Mutations in an antibody Fv modelled against a TF-B3 domain-containing protein from Nyssa sinensis

Target sequence: MNGRELSFKKKLSSTDVNRNLEIPRSRARHLPAGNQTMRVLEQNGRPWLLKCSRRRGGRRYLTDQWRDFVRTVTPRKGDILRFYYSAADVFRLDPLAL

Starting Fv, heavy and light chains: VH: EVQLQESGPSLVKPSQTLSLTCSVTGDVNDWEPWSWIRKFPGNKLEYMGYIEESGRAYYHPSLKSRISITRDTSKNQHYLQLSSVTTEDTATYYCANSSLEYWGEGTLVTVSA VL: DIVLTQSPATLSVTPGDSVSLSCRASQSVKRYLHWYQQKSHESPRLLIKYVNKSVSGIPSRFSGSGSGTDFTLSINSVETEDFGMYFCQQSYSSPSTFGGGTKLEIK

Predicted starting complex, target first:
Amino acid sequence: MNGRELSFKKKLSSTDVNRNLEIPRSRARHLPAGNQTMRVLEQNGRPWLLKCSRRRGGRRYLTDQWRDFVRTVTPRKGDILRFYYSAADVFRLDPLAL
Amino acid sequence: EVQLQESGPSLVKPSQTLSLTCSVTGDVNDWEPWSWIRKFPGNKLEYMGYIEESGRAYYHPSLKSRISITRDTSKNQHYLQLSSVTTEDTATYYCANSSLEYWGEGTLVTVSA
Amino acid sequence: DIVLTQSPATLSVTPGDSVSLSCRASQSVKRYLHWYQQKSHESPRLLIKYVNKSVSGIPSRFSGSGSGTDFTLSINSVETEDFGMYFCQQSYSSPSTFGGGTKLEIK
């Protein structure tokens, strides 16, 4: 993504598509602390405001507009999302790839 | 909701640098990228590039050697410079937001001797 | 670069006709396909985003369909204010690209 540092990638599970996106524990970099909102931008797309929610066991999920993203873009199980760090709480997302 | 307005000279001579300003008003935020697009005679649209909140810009590969997009956050303005222009750069130039939902009015720039 | 090919180049219709405009991509753009209208002396206007998602202020007679490489903008019962240029645009792959346009004109 234009020389930006990759924060994480996710091969989507059925649960990610049907509920909330679970962030990989050991590979994510630059995630906001606590329950802060990530501004996720696709090239020439609308911003997606995804809350980085912490749950029991230290697992983190993207919530809020994640369901709107799924309804709009219709990602499938097995699709790969790549989130790149841009600035504090601002991330870039590659379009879907398999 | 935002409003965008392009400004700058309407006539530029070949080999000179085309310089345009986009002024943004309304619900301006400090994290959304801003884009430049041009429309050639004959209705061909070209996405020229964008500038993001960090000040980093990204350009259409065919323009990379002669395009510069910069910004002044305190003025809510971003700027397009296109160097070494030829008559083939004659076009209507637009600025727009990241999703291309809000466009400026456009400004016709003619490159002529 | 992903090439978007719009057809037909010109479509001549009478107000009240229903029409379909085609946009075909040289490779899959998934659902990252958007439609714009541009009338004479105006800026482009976003009509449909992400293939078939509505845009506030756009009449319901505009709708979109398709996926992957083959997309359609439909206008049910064309009105006189609909005449002008129509462009598709992909935001899947850098650089973002536009189709060559379809001119909708009065018969």
């Amino acid at each position: 993504m234009n020389g930006r540092e990759l924060s994480f990638k996710k091969k989507l599970s059925s649960t990610d598509v049907n509920r909330n996106l679970e962030i990989p524990r050991s590979r994510a970099r630059h995630l906001p602390a606590g329950n802060q909102t990530m501004r996720v931008l696709e090239q020439n797309g609308r911003p997606w405001l995804l809350k980085c929610s912490r749950r029991r066991g230290g697992r983190r999920y993207l919530t809020d507009q994640w369901r709107d993203f799924v309804r709009t873009v219709t990602p499938r199980k097995g699709d790969i999302l790549r989130f790149y760090y841009s600035a504090a709480d601002v991330f870039r997302l590659d379009p879907l790839a398999l | 909701e935002v409003q965008l307005q392009e400004s700058g000279p309407s006539l530029v001579k070949p080999s000179q640098t085309l310089s345009l300003t986009c002024s943004v008003t309304g619900d301006v935020n400090d994290w959304e990228p801003w884009s430049w697009i041009r429309k050639f005679p004959g209705n061909k649209l070209e996405y020229m590039g964008y500038i993001e909140e960090s000040g980093r810009a990204y350009y259409h590969p065919s323009l990379k050697s002669r395009i510069s997009i910069t910004r002044d956050t305190s003025k809510n303005q971003h700027y397009l410079q296109l160097s070494s222009v030829t008559t083939e750069d004659t076009a209507t130039y637009y600025c727009a937001n990241s999703s291309l939902e809000y466009w400026g009015e456009g400004t016709l720039v003619t490159v002529s001797a | 670069d992903i090439v978007l090919t719009q057809s037909p180049a010109t479509l001549s219709v009478t107000p009240g006709d229903s029409v379909s405009l085609s946009c075909r991509a040289s490779q899959s753009v998934k659902r990252y396909l958007h439609w714009y209208q541009q009338k004479s002396h105006e800026s482009p206007r976003l009509l449909i985003k992400y293939v078939n998602k509505s845009v506030s202020g756009i009449p319901s007679r505009f709708s979109g369909s398709g996926s992957g490489t083959d997309f359609t903008l439909s206008i049910n019962s064309v009105e006189t204010e609909d005449f002008g240029m129509y462009f598709c645009q992909q935001s899947y792959s850098s650089p973002s690209t536009f189709g060559g346009g379809t001119k909708l004109e009065i018969k």

The site centred on target residues 39 to 48, where two strands flank a turn containing Asn44. The heavy chain also reached target Arg4, Ser86 and Arg92, and the light chain lay against target Thr72, Val73 and Pro95. Numbering is sequential along each chain, not by an antibody scheme. All structures and effects were computed, and none was confirmed by experiment.

Round 1 combined heavy-chain p.Leu100Tyr, at a CDR-H3 position without steady contact, with light-chain p.Lys30Arg and p.Tyr92Phe, where the lysine grazed target Leu96 and the tyrosine packed on target Pro95. Predicted binding improved greatly, and this became the working design. The new tyrosine packed on target Asn44 and Arg46 and hydrogen-bonded to the Asn44 backbone. The arginine formed a salt bridge with target Asp79, despite nearby Arg76, and the phenylalanine kept Pro95. The added contacts probably helped, although no mutation was tested alone.

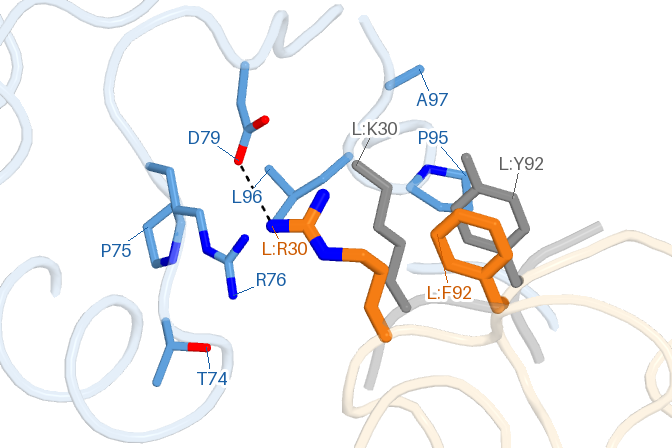
Light-chain p.Lys30Arg and p.Tyr92Phe near target Arg76, Asp79 and Pro95, with old side chains gray, new ones orange and target residues blue. The close-ups each come from a single predicted structure, whose polar contacts are dashed; the text counts only contacts that most of the models share.

Round 2 introduced heavy-chain p.Tyr58Asp and light-chain p.Tyr50Asn and p.Ser94His. The heavy-chain tyrosine had packed on target Arg92. The light-chain tyrosine had hydrogen-bonded to target Glu42 and covered Trp48, Thr72 and Val73, while the serine grazed Gln43. Predicted binding was sharply reduced. The histidine packed on target Gln43, but the aspartate hardly reached Arg92, and the asparagine kept only Thr72 while adding a bond to Arg46. Losing two aromatic surfaces was the likely cost.

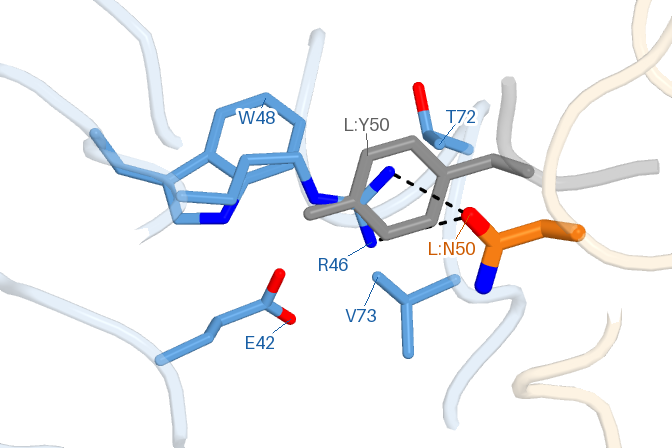
Light-chain p.Tyr50Asn with target Glu42, Arg46, Trp48 and Thr72.

Round 3 tested heavy-chain p.Ala57Thr and p.Ser99Thr with light-chain p.Arg31Gln. The alanine had no steady partner, the serine's backbone bonded to target Arg46, and the arginine contacted target Thr72 and Thr74. Predicted binding improved, and all three were carried forward. Heavy-chain Thr99 kept the backbone bond and added packing on target Pro47, plausibly through its extra methyl group. Heavy-chain Thr57 brushed target Arg4, and the glutamine rested on target Val73.

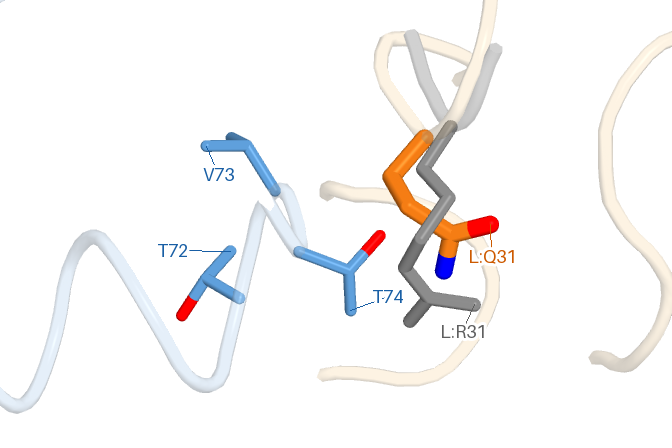
Light-chain p.Arg31Gln beside target Thr72, Val73 and Thr74.

Round 4 paired heavy-chain p.Tyr100Gly, at the contact with target Asn44, with light-chain p.His34Glu, p.Tyr50Arg and p.Ser94Val. These light-chain residues had respectively packed on target Arg46, bonded to Glu42 and Trp48, and grazed Gln43. A large reduction in predicted binding followed, and the pose shifted. The glutamate and arginine formed salt bridges with target Arg46 and Asp68, respectively, but the arginine also sat near the positive Arg46. Glycine and valine made no steady contact. The new ion pairs apparently could not replace both tyrosines.

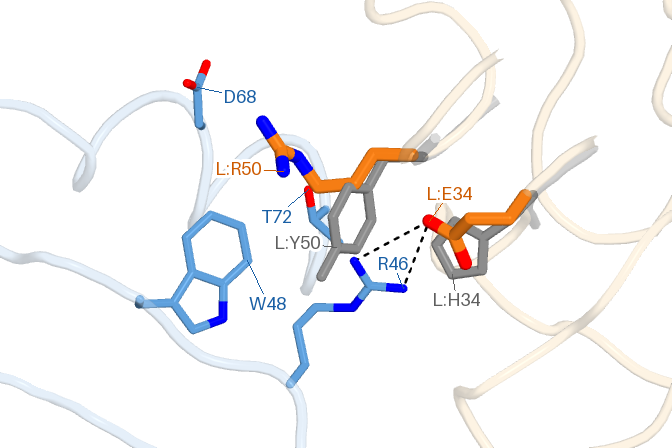
Light-chain p.Tyr50Arg and p.His34Glu near target Arg46, Trp48 and Asp68, with the old binder superposed on the new pose.

Round 5 comprised heavy-chain p.Trp31Asp, p.Glu32Asp and p.Ser54His and light-chain p.Tyr50His. The tryptophan had packed on target Arg39, Pro47 and Leu49, the glutamate had no steady partner, and the serine grazed target Ala87. The tyrosine had bonded to target Glu42 and Trp48. Predicted binding was improved, making this the working design. Heavy-chain Asp31 made no steady contact, but Asp32 beside it formed a salt bridge and a backbone bond with target Arg39, and heavy-chain Asp30 added another backbone bond. Heavy-chain His54 packed on target Ala88, while light-chain His50 preserved the Glu42 bond and Trp48 packing. Closer engagement of target Arg39 may have outweighed the lost tryptophan.

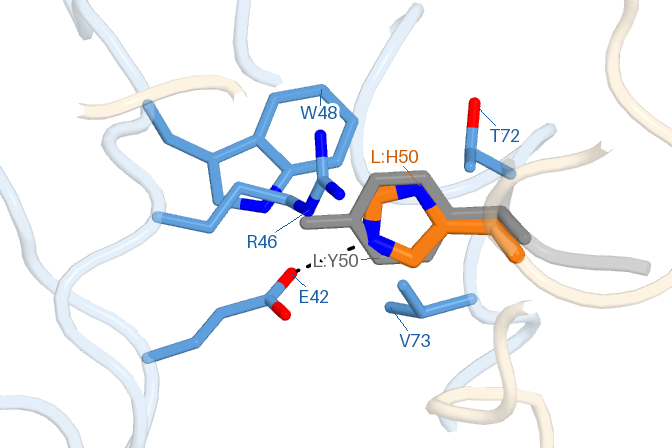
Light-chain p.Tyr50His among target Glu42, Trp48 and Thr72.

In round 6, heavy-chain p.Glu52Arg, p.Tyr58Arg and p.Tyr100Phe accompanied light-chain p.Ser96Ala. The glutamate had paired with target Arg4 and bonded to Ser86, heavy-chain Tyr58 had packed on target Arg92, and the other two had contacted target Asn44. Predicted binding was strongly reduced, and no reliable complex emerged. Two added positive charges facing target Arg4 and Arg92 were plausibly repelled.

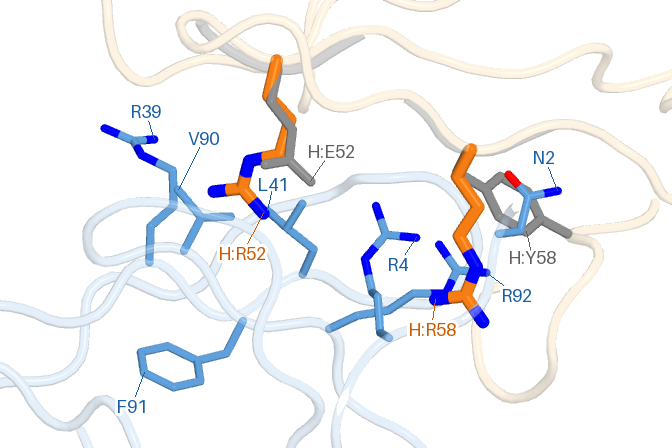
Heavy-chain p.Glu52Arg and p.Tyr58Arg, placed on the earlier pose near target Arg4 and Arg92.

Round 7 made heavy-chain p.Glu52Asp and p.Tyr100Phe and light-chain p.Gln31Arg, replacing partners of target Arg4, Asn44 and Val73, respectively. Predicted binding dropped steeply. The shorter aspartate lost the Arg4 salt bridge, and the phenylalanine packed on Asn44 without a hydrogen bond. The arginine regained target Thr72 and Thr74, but heavy-chain Asp32 lost its salt bridge to target Arg39. Side-chain reach and the tyrosine hydroxyl may both have mattered.

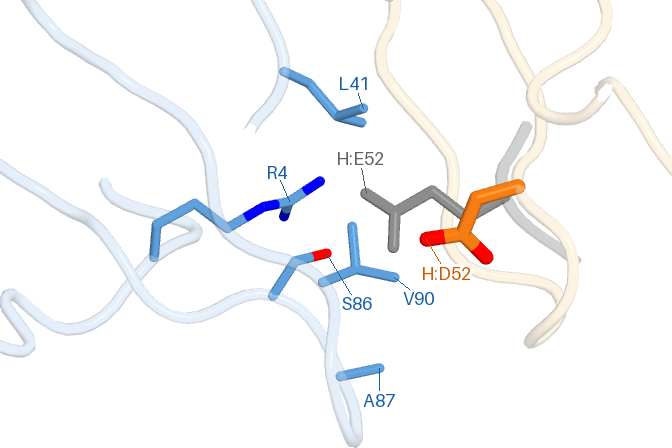
Heavy-chain p.Glu52Asp with target Arg4, Ser86 and Val90.

Round 8 joined heavy-chain p.Tyr100Gln to light-chain p.His50Asn and p.Ser96Leu. The tyrosine and serine had both contacted target Asn44, and the histidine had bonded to target Glu42. The variant showed greatly reduced predicted binding and could not be placed with confidence. Two rings were gone, and leucine may have crowded the target's turn.

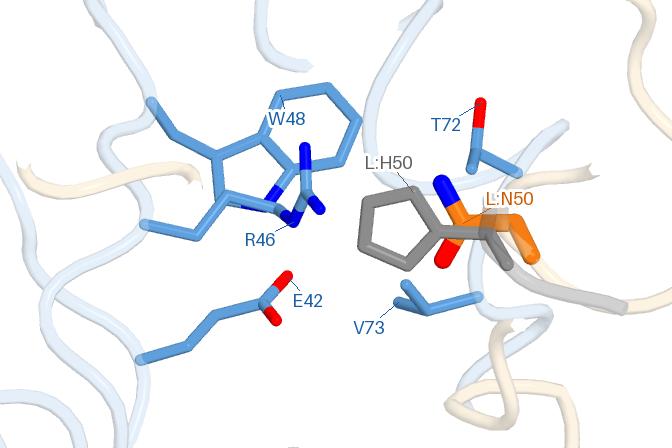
Light-chain p.His50Asn, overlaid on the earlier pose near target Glu42 and Trp48.

Round 9 applied heavy-chain p.Asp30Tyr, p.Ser35Thr and p.Tyr50Glu. The aspartate's backbone had bonded to target Arg39, and the serine grazed target Asn44. The tyrosine had covered target Leu41, Asn44 and Gly45 and bonded to Arg92. Predicted binding was much reduced, with no dependable pose. Glutamate would probably be a poor substitute for a ring on this uncharged patch.

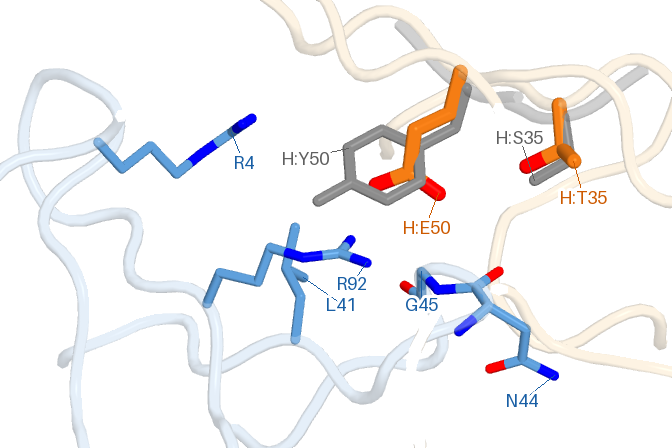
Heavy-chain p.Tyr50Glu and p.Ser35Thr, set on the earlier pose beside target Leu41, Asn44 and Arg92.

Round 10 involved light-chain p.Gln31Val, p.Phe92Tyr and p.Ser93Pro, whose original residues touched target Val73, Pro95 with Leu96, and (faintly) Gln43, respectively. Predicted binding fell substantially. The valine kept Val73, the tyrosine exchanged Leu96 for Gln43, and the proline still grazed Gln43. These small changes did not explain the result, although heavy-chain Glu52 also switched its salt bridge from target Arg4 to Arg92.

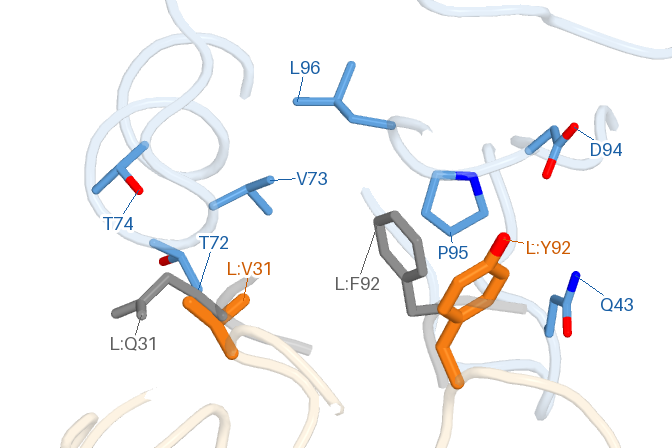
Light-chain p.Phe92Tyr and p.Gln31Val near target Gln43, Val73, Pro95 and Leu96.

Round 11 combined heavy-chain p.Asp32Met, p.Thr57Ala and p.Tyr100Leu with light-chain p.His50Tyr. The outgoing residues had bonded to target Arg39, Arg4, Asn44 and Glu42, in that order. The outcome was a large reduction in predicted binding. The restored tyrosine kept the Glu42 bond, but methionine and leucine only skimmed their partners, and alanine had none. The lost heavy-chain polar contacts seemed the likelier cause.

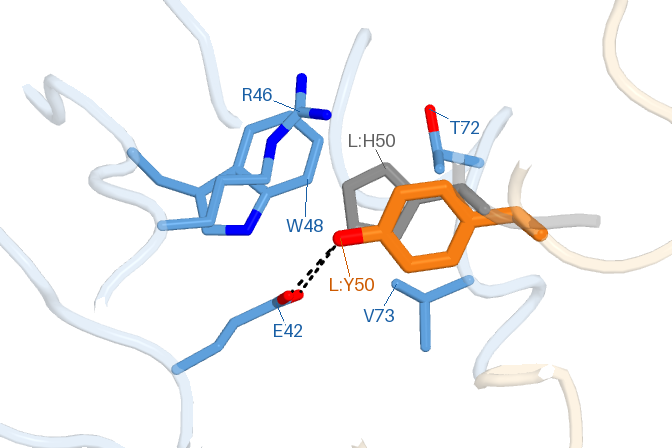
Light-chain p.His50Tyr with target Glu42, Arg46 and Thr72.

Round 12 brought heavy-chain p.Ser35Asp and p.Tyr59Asn, at marginal contacts with target Asn44 and Asn2, together with light-chain p.His50Pro, at the partner of target Glu42 and Trp48. Predicted binding was heavily reduced, leaving the pose uncertain. Proline could not donate the histidine's hydrogen bond and may have distorted CDR-L2.

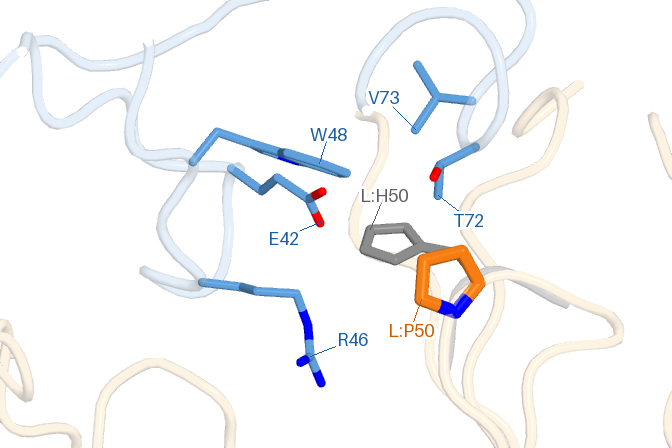
Light-chain p.His50Pro, superposed on the earlier pose by target Glu42 and Trp48.

Round 13 tested heavy-chain p.Asp30Arg and p.Tyr50Gln and light-chain p.Phe92Met, replacing residues that met target Arg39, the Leu41 to Gly45 stretch, and Pro95 with Leu96, respectively. Predicted binding declined sharply, and no convincing arrangement was found. Two lost rings and a positive charge near target Arg39 were each plausible causes.

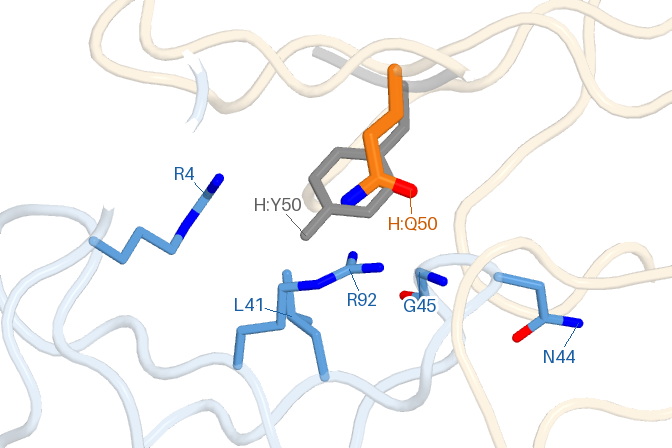
Heavy-chain p.Tyr50Gln, laid onto the earlier pose near target Leu41, Gly45 and Arg92.

Round 14 altered CDR-H1 with heavy-chain p.Asp30Trp, p.Asp32Glu and p.Pro33His. Both aspartates had made backbone bonds to target Arg39, the second adding a salt bridge, and the proline had packed on target Leu41 and Gly45. Predicted binding was greatly reduced. The glutamate kept the salt bridge and the histidine kept Leu41, but the tryptophan had no steady partner and both backbone bonds disappeared. Loop shape therefore appeared to matter beyond charge.

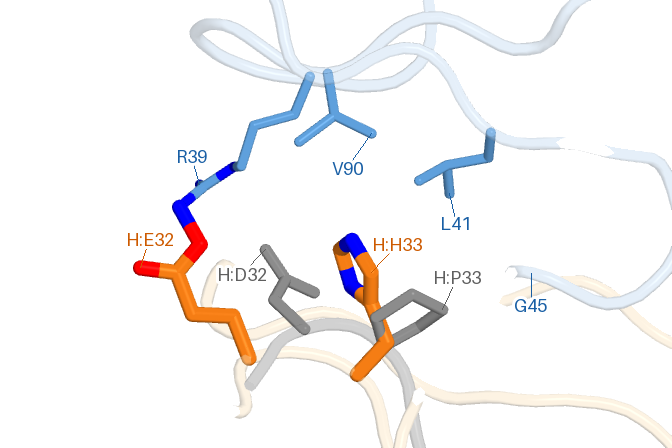
Heavy-chain p.Pro33His and p.Asp32Glu beside target Arg39, Leu41 and Gly45.

Round 15 introduced heavy-chain p.Asp30Tyr and p.Asp32Tyr opposite target Arg39, with p.Tyr58Gln and p.Tyr100Leu at that chain's contacts with target Arg92 and Asn44. A steep reduction in predicted binding resulted. The new tyrosines merely brushed Arg39, and the glutamine and leucine had no steady contacts. Aromatic bulk apparently did not replace the aspartates' polar interactions.

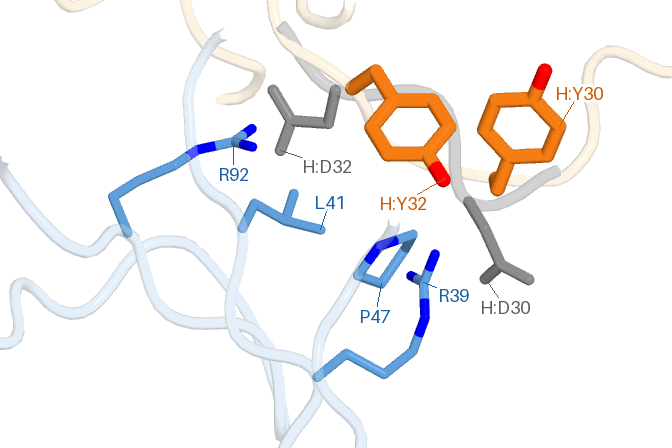
Heavy-chain p.Asp32Tyr and p.Asp30Tyr near target Arg39 and Pro47, with the old binder laid onto the new pose.

Round 16 comprised heavy-chain p.Tyr50Phe and p.Glu52Asn and light-chain p.Ser94Gly. The tyrosine had hydrogen-bonded to target Arg92, the glutamate had paired with target Arg4, and the serine grazed target Gln43 and Arg92. Predicted binding was again strongly reduced, without a trustworthy pose. Removing the hydroxyl and the negative charge may have released both target arginines.

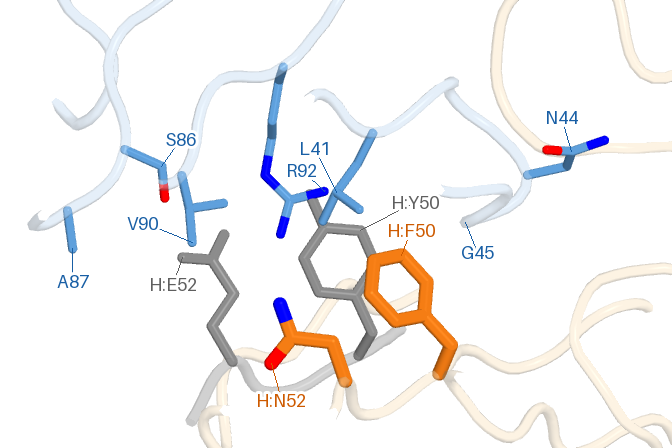
Heavy-chain p.Tyr50Phe and p.Glu52Asn near target Leu41, Ser86 and Arg92.

The best design overall came from round 5 and retained the mutations of rounds 1 and 3. Its interface was confidently modelled, and its predicted binding was greatly improved over the start.

Final Fv: VH: EVQLQESGPSLVKPSQTLSLTCSVTGDVNDDDPWSWIRKFPGNKLEYMGYIEEHGRTYYHPSLKSRISITRDTSKNQHYLQLSSVTTEDTATYYCANSTYEYWGEGTLVTVSA VL: DIVLTQSPATLSVTPGDSVSLSCRASQSVRQYLHWYQQKSHESPRLLIKHVNKSVSGIPSRFSGSGSGTDFTLSINSVETEDFGMYFCQQSFSSPSTFGGGTKLEIK

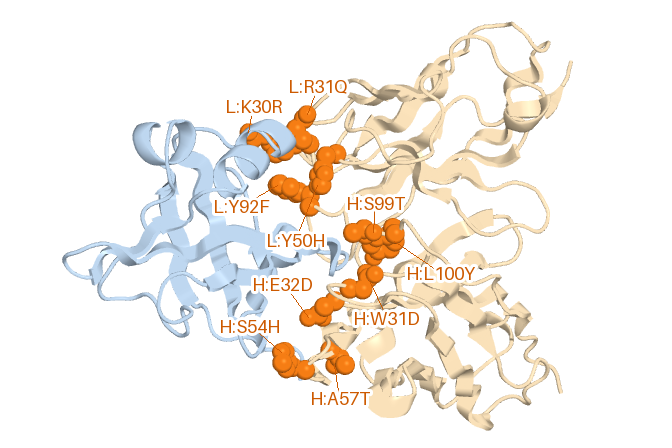
The final complex, with the target pale blue, the binder pale orange and side chains differing from the start as orange spheres.

Because mutations always came in groups, the preferences at individual positions remained inferences. Around target Asn44 and Gly45, the predictions favored tyrosines at heavy-chain positions 50 and 100, supplying both packing and hydrogen bonds. They favored acidic residues of suitable length opposite the target's arginines: heavy-chain Asp32 for Arg39, in a loop retaining Asp30 and Pro33, and heavy-chain Glu52 for Arg4. Heavy-chain Tyr58 covered target Arg92. On the light chain, they favored a hydrogen-bonding ring (histidine or tyrosine) at position 50 for target Glu42 and Trp48, Phe92 against target Pro95 and Leu96, and Arg30 beside target Asp79. They disfavored replacing these rings with small or flexible side chains, adding positive charge near target Arg4, Arg39, Arg46 or Arg92, and placing bulky residues at heavy-chain positions 30 and 32.